Scientist: The target is a post-transcriptional regulator from Atopococcus tabaci: MTVPLDRDYPMYQDWLKLKASEFTRLGYAKINEKDLWEYLFTYRWKKGRPKRYHQAVKEIMRITVNDYFNFETIKAQVYDVKPMNELDLEGLI

The starting nanobody is: QVQLVESGGGLVQAGDSLRLACAASGITLDDYAVGWFRQAPGKEREYIARITRVMGSTYYADSVKGRYTISRDNAKNTAYLQMNSLKPEDTANYYCAASEYSVWYSSPSAYNYWGQGTQVTVSS

Colleague: Every structure and outcome here comes from computation, not from measurement.

Scientist: Can I order S106G+S107P without worrying about losing binding?

Colleague: Yes, binding is predicted to improve. The starting nanobody has no reliable placement on the target, and this variant gains one. Neither new CDR3 residue makes a steady contact, so flexible glycine and rigid proline may help by reshaping the loop. This becomes the reference, the best design so far, on which further substitutions are made.

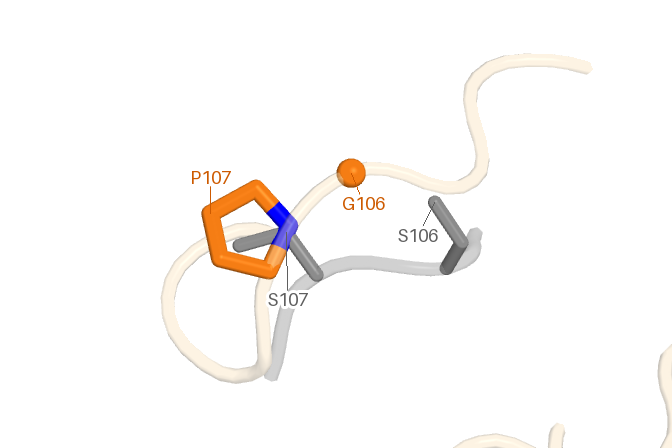
S106G+S107P, with old side chains gray and new ones orange; target residues, blue in close-ups, are too distant to appear. Dashes in these pictures mark polar contacts in a single prediction; the text goes by what most predictions agree on, which may be fewer bonds.

Scientist: What would you expect from S102G?

Colleague: Expect roughly unchanged binding, so the reference stays. This CDR3 residue hydrogen-bonds to target E38 through its backbone, which glycine can do too. The pose shifts, adding a salt bridge from binder K65 to target D80 but losing binder T52's packing against target E72.

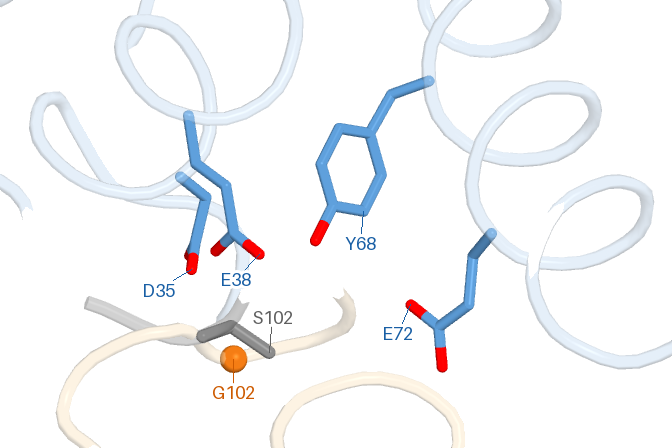
S102G with target D35, E38, Y68 and E72.

Scientist: Describe how Y101F+S102P binds compared with the reference.

Colleague: Far more weakly, the prediction says, with no dependable pose. Binder Y101 lay against target V3 and E38 and hydrogen-bonded to the V3 backbone. Phenylalanine lacks its hydroxyl, while proline at 102 has no backbone NH to offer E38. Either loss could matter.

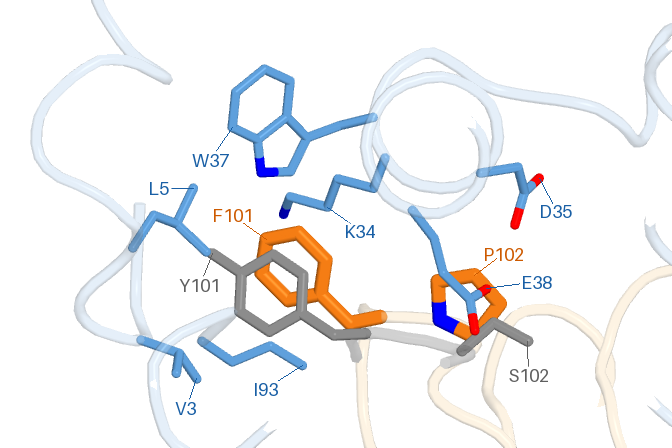
Y101F+S102P with target V3, K34, D35 and E38.

Scientist: I'm thinking about M55L+Y59V. Worth it?

Colleague: Not for binding; little change is expected, and neither is kept. In CDR2, leucine preserves methionine's packing against target F69 and E72 and its backbone hydrogen bond to E72. The pose shifts, with valine meeting target A76 where tyrosine met target Y79 and D80.

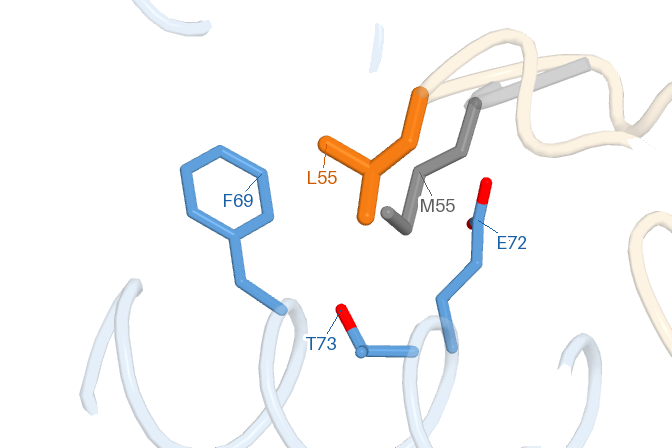
M55L with target F69, E72 and T73.

Scientist: Does M55R strengthen or weaken the complex?

Colleague: It is predicted to weaken it, and the placement becomes uncertain. Arginine might seem a partner for target E72, but methionine also rests against target F69, whose ring probably prefers a nonpolar neighbor here.

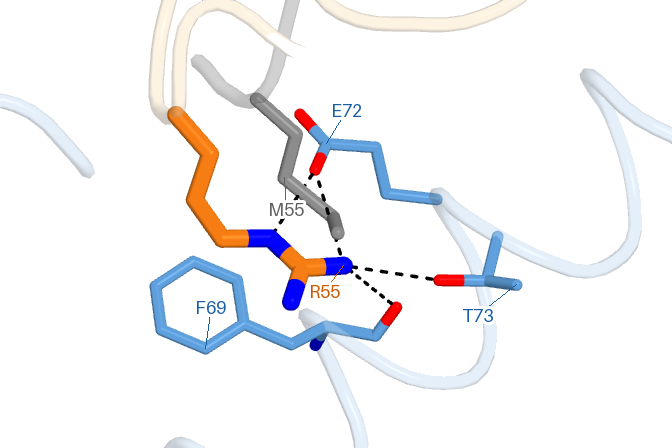
M55R with target F69, E72 and T73.

Scientist: Is R53N+T58F+Y59D an upgrade over the reference?

Colleague: No, it's a large predicted downgrade, without a settled pose. In CDR2, R53 made a salt bridge with target D35 and hydrogen-bonded to the target K30 backbone; asparagine is shorter and neutral. Y59D puts an acid near target D80, while binder T58 had no consistent contact. Their effects can't be separated.

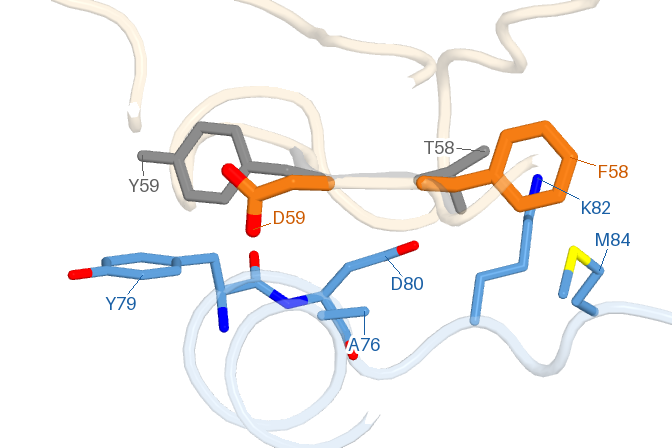
T58F+Y59D with target A76, Y79 and D80.

Scientist: Can I order A33S+R50K+Y105G without risking binding?

Colleague: Yes, predicted binding improves, making this the new reference. In CDR3, Y105 lay against target K75 and Y79, whereas glycine only grazes target D80. Binder positions 33 and 50 make no steady contact before or after. The pose shifts, and binder Y101 loses its hydrogen bond to target V3. These contacts don't explain the gain.

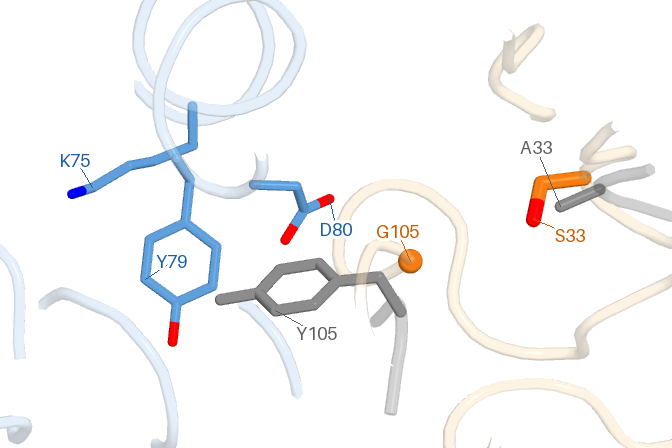
A33S+Y105G with target K75, Y79 and D80.

Scientist: What would you expect if V54M+E100Q were applied?

Colleague: Expect much weaker binding, with no clear placement. Binder V54 nestled against target I31 and Y68, where longer methionine may not fit. Binder E100 formed a salt bridge with target K34, which neutral glutamine cannot keep. Either could be responsible.

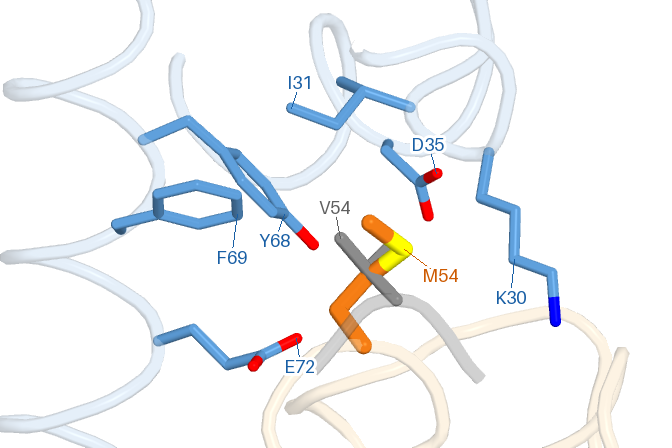
V54M with target K30, I31 and Y68.

Scientist: How does R53Q+Y101K+S102N compare with the reference?

Colleague: It is modelled as binding far more weakly, with no trustworthy pose. Glutamine gives up the salt bridge to target D35, and the other substitutions alter residues touching target E38. Losing R53 is a plausible cause, though it isn't isolated.

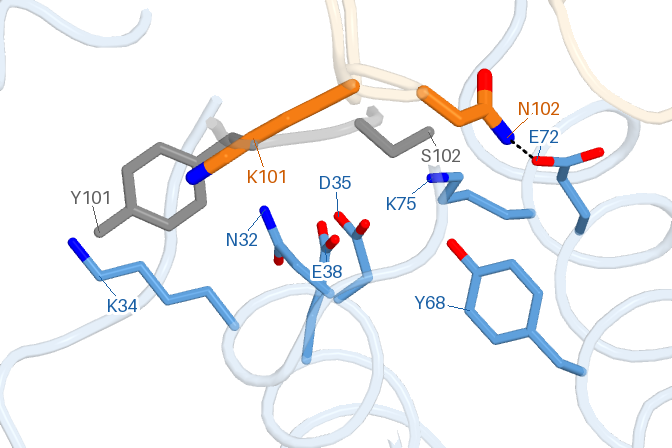
Y101K+S102N with target K34, D35 and E38.

Scientist: Would M55G be worth it?

Colleague: Probably not; binding is predicted to fall sharply, and the pose becomes unreliable. Glycine could still make the backbone bond to target E72, but has no side chain to cover target F69. That suggests the nonpolar bulk matters, though a looser loop may also hurt.

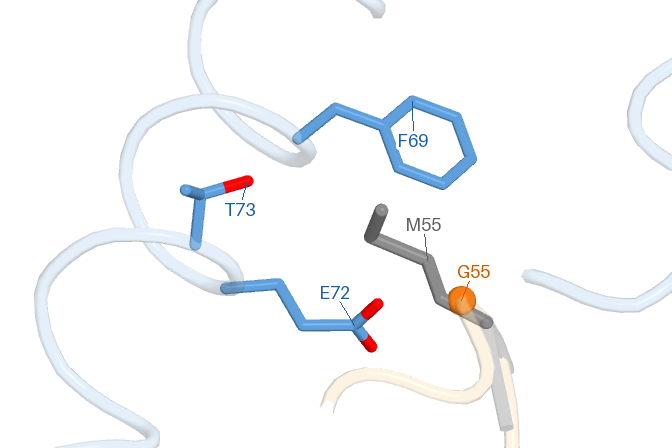
M55G with target F69, E72 and T73.

Scientist: Does S102H+V103I strengthen or weaken the complex?

Colleague: It greatly weakens the modelled complex, leaving the placement unresolved. Both original residues hydrogen-bonded to target E38 through their backbones, and binder V103 fitted against target F71, E72 and K75. Larger side chains may crowd this stretch of CDR3.

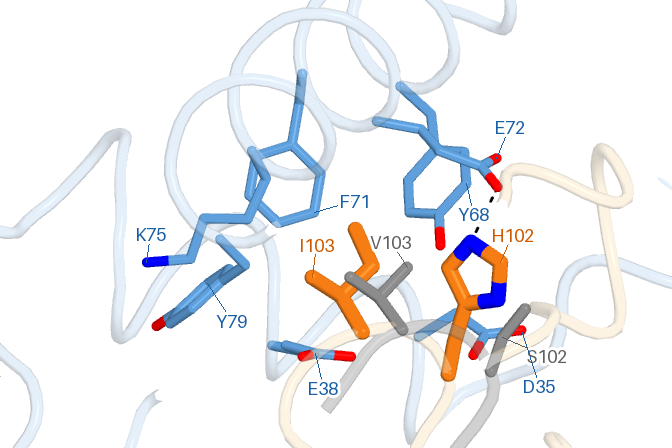
S102H+V103I with target E38, F71, E72 and K75.

Scientist: Is Y101R an upgrade?

Colleague: Yes, a large predicted upgrade, and it becomes the reference. Tyrosine merely leaned against target E38, while arginine forms a salt bridge with it, the likely source of the gain. As the pose shifts, binder D30 gains a backbone hydrogen bond with target K30, and binder K50 engages target A76. Binder S57, E100 and S102 lose their bonds to target E72, K34 and E38, respectively.

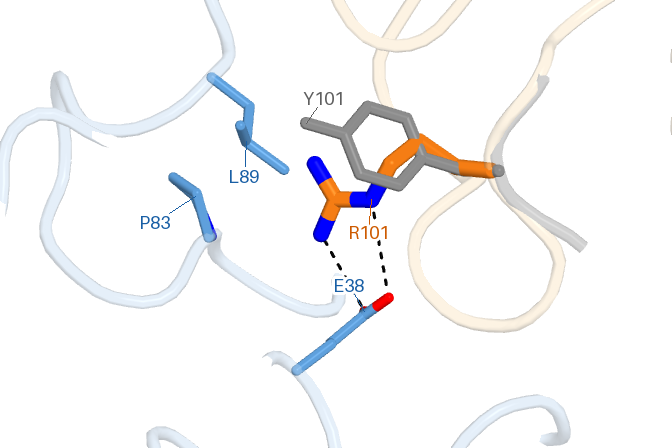
Y101R with target E38, P83 and L89.

Scientist: Can I order M55W+Y59F+E100I without losing binding?

Colleague: No, predicted binding drops steeply, and no convincing pose remains. Tryptophan may be too bulky for methionine's place against target F69 and E72. But binder Y59, against target A76 and Q77, also loses its hydroxyl, and binder E100, which only brushed target M1, loses its charge.

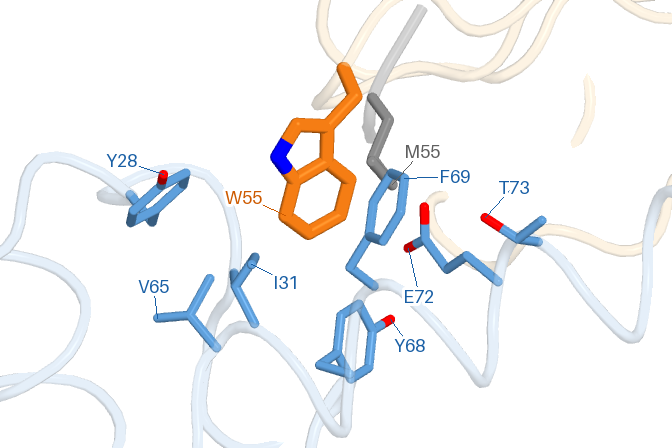
M55W with target Y68, F69, E72 and T73.

Scientist: What would you expect from T52Y+G105M?

Colleague: Expect much weaker binding. Binder T52 both touched and hydrogen-bonded to target E72; the larger tyrosine meets target K75 instead. Methionine at 105 finds no steady partner, where glycine skimmed target Y79. The shifted pose brings some new contacts but pulls binder V54 off target I31, so added bulk may disturb the fit.

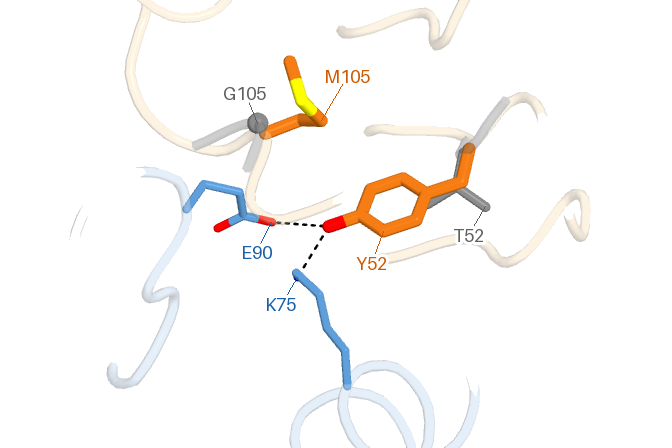
T52Y+G105M with target K75 and E90.

Scientist: Describe how D30S+K50M binds compared with the reference.

Colleague: Far more weakly, by prediction. In CDR1, serine keeps the backbone hydrogen bond to target K30 but loses aspartate's salt bridge to it. Methionine loses lysine's packing and hydrogen bond at target A76, scarcely reaching target Y79. The pose moves, and binder W104 loses its backbone bond to target E38. Either original residue may help anchor the binder.

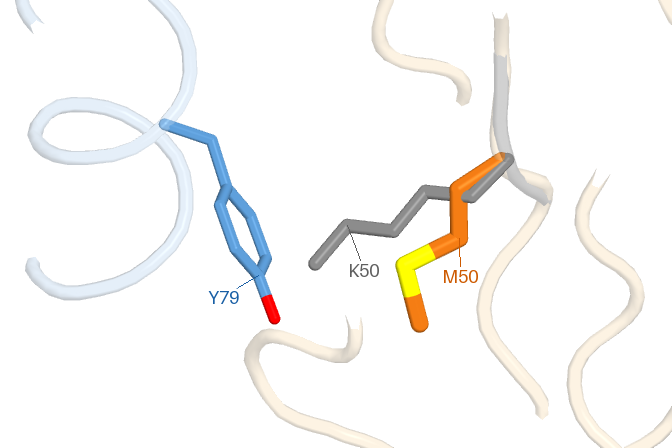
K50M with target Y79.

Scientist: I'm thinking about Y59D alone. Worth it?

Colleague: Probably not; a large fall in binding is predicted. Aspartate touches target A76 and Q77 as tyrosine did, so the contacts don't explain it. Partly burying an unpaired charge may be the cost.

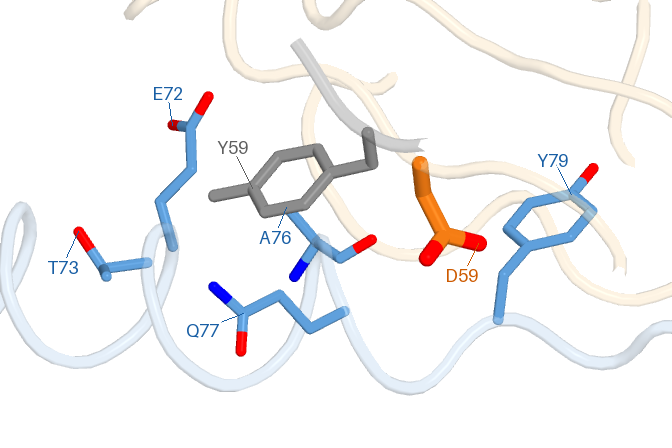
Y59D with target E72, A76, Q77 and Y79.

Scientist: Does Y111W strengthen or weaken the complex?

Colleague: It weakens it in the prediction. Neither residue at this CDR3 position steadily contacts the target, so the effect is presumably indirect. Binder K50 loses target A76 and binder V54 loses target K30, although binder Y59 gains target Y79.

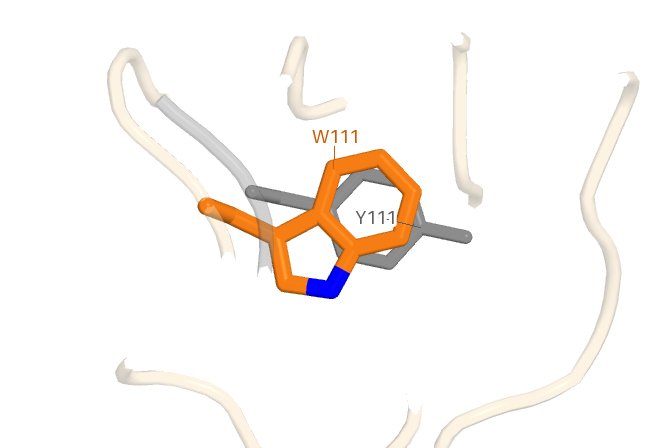
Y111W, with no target residue near enough to draw.

Scientist: Is R101G+A110G+N112H an upgrade?

Colleague: No, it's a large computed downgrade, with no reliable pose. Glycine at 101 removes the salt bridge to target E38. That is the likeliest cause, since binder A110 and N112 had no steady contacts, but they could affect loop shape.

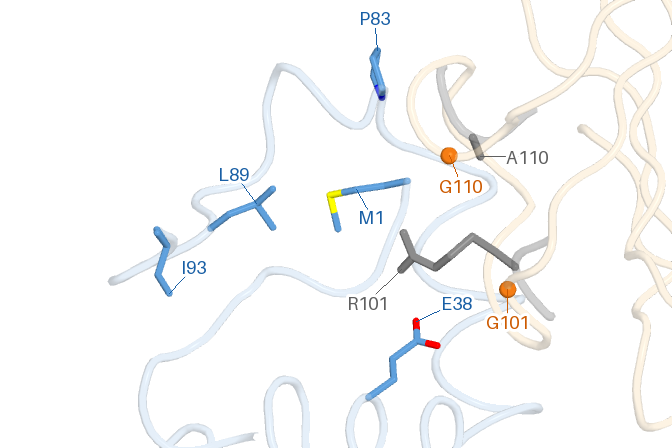
R101G+A110G with target M1, E38, P83 and L89.

Scientist: Which design is best overall?

Colleague: The one carrying A33S+R50K+Y101R+Y105G+S106G+S107P, which has a confidently modelled interface and is predicted to bind far better than the start: QVQLVESGGGLVQAGDSLRLACAASGITLDDYSVGWFRQAPGKEREYIAKITRVMGSTYYADSVKGRYTISRDNAKNTAYLQMNSLKPEDTANYYCAASERSVWGGPPSAYNYWGQGTQVTVSS

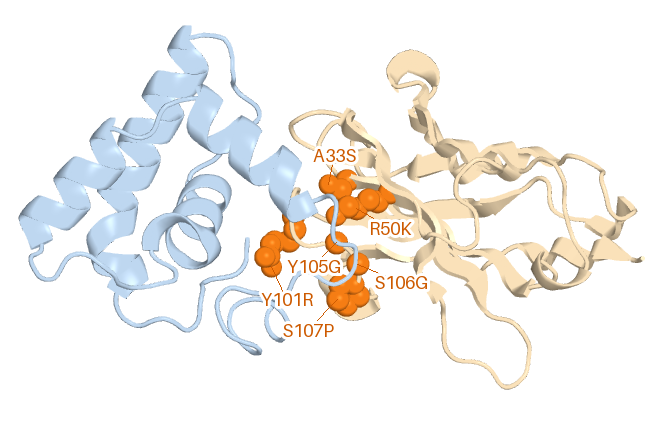
The whole final complex, with the target pale blue, the binder pale orange and side chains that differ from the start as orange spheres.

Scientist: What does this target want from a binder?

Colleague: The predictions favor complementary charges: binder R101 and R53 against target E38 and D35, and binder D30 and D31 beside target K30. Of these, only R101 is supported by a single substitution. Binder T52 and S102 supply small hydrogen-bonding side chains for target E72, and binder K50 reaches the target A76 backbone.

They also favor modest nonpolar side chains: binder V54 against target I31 and Y68, binder V103 against target F71, and methionine, or probably leucine, at 55 against target F69. Binder Y59 covers target A76 and Q77, and binder W104 lies against target K82 and E90. The following glycine-glycine-proline stretch may shape CDR3, letting G106 pair backbones with target Y79.

They argue against arginine or glycine at binder position 55, aspartate at 59 and tryptophan at 111. Removing the salt bridges or enlarging binder positions 52, 54, 55, 102, 103 and 105 also looks risky, though that evidence comes from combined substitutions.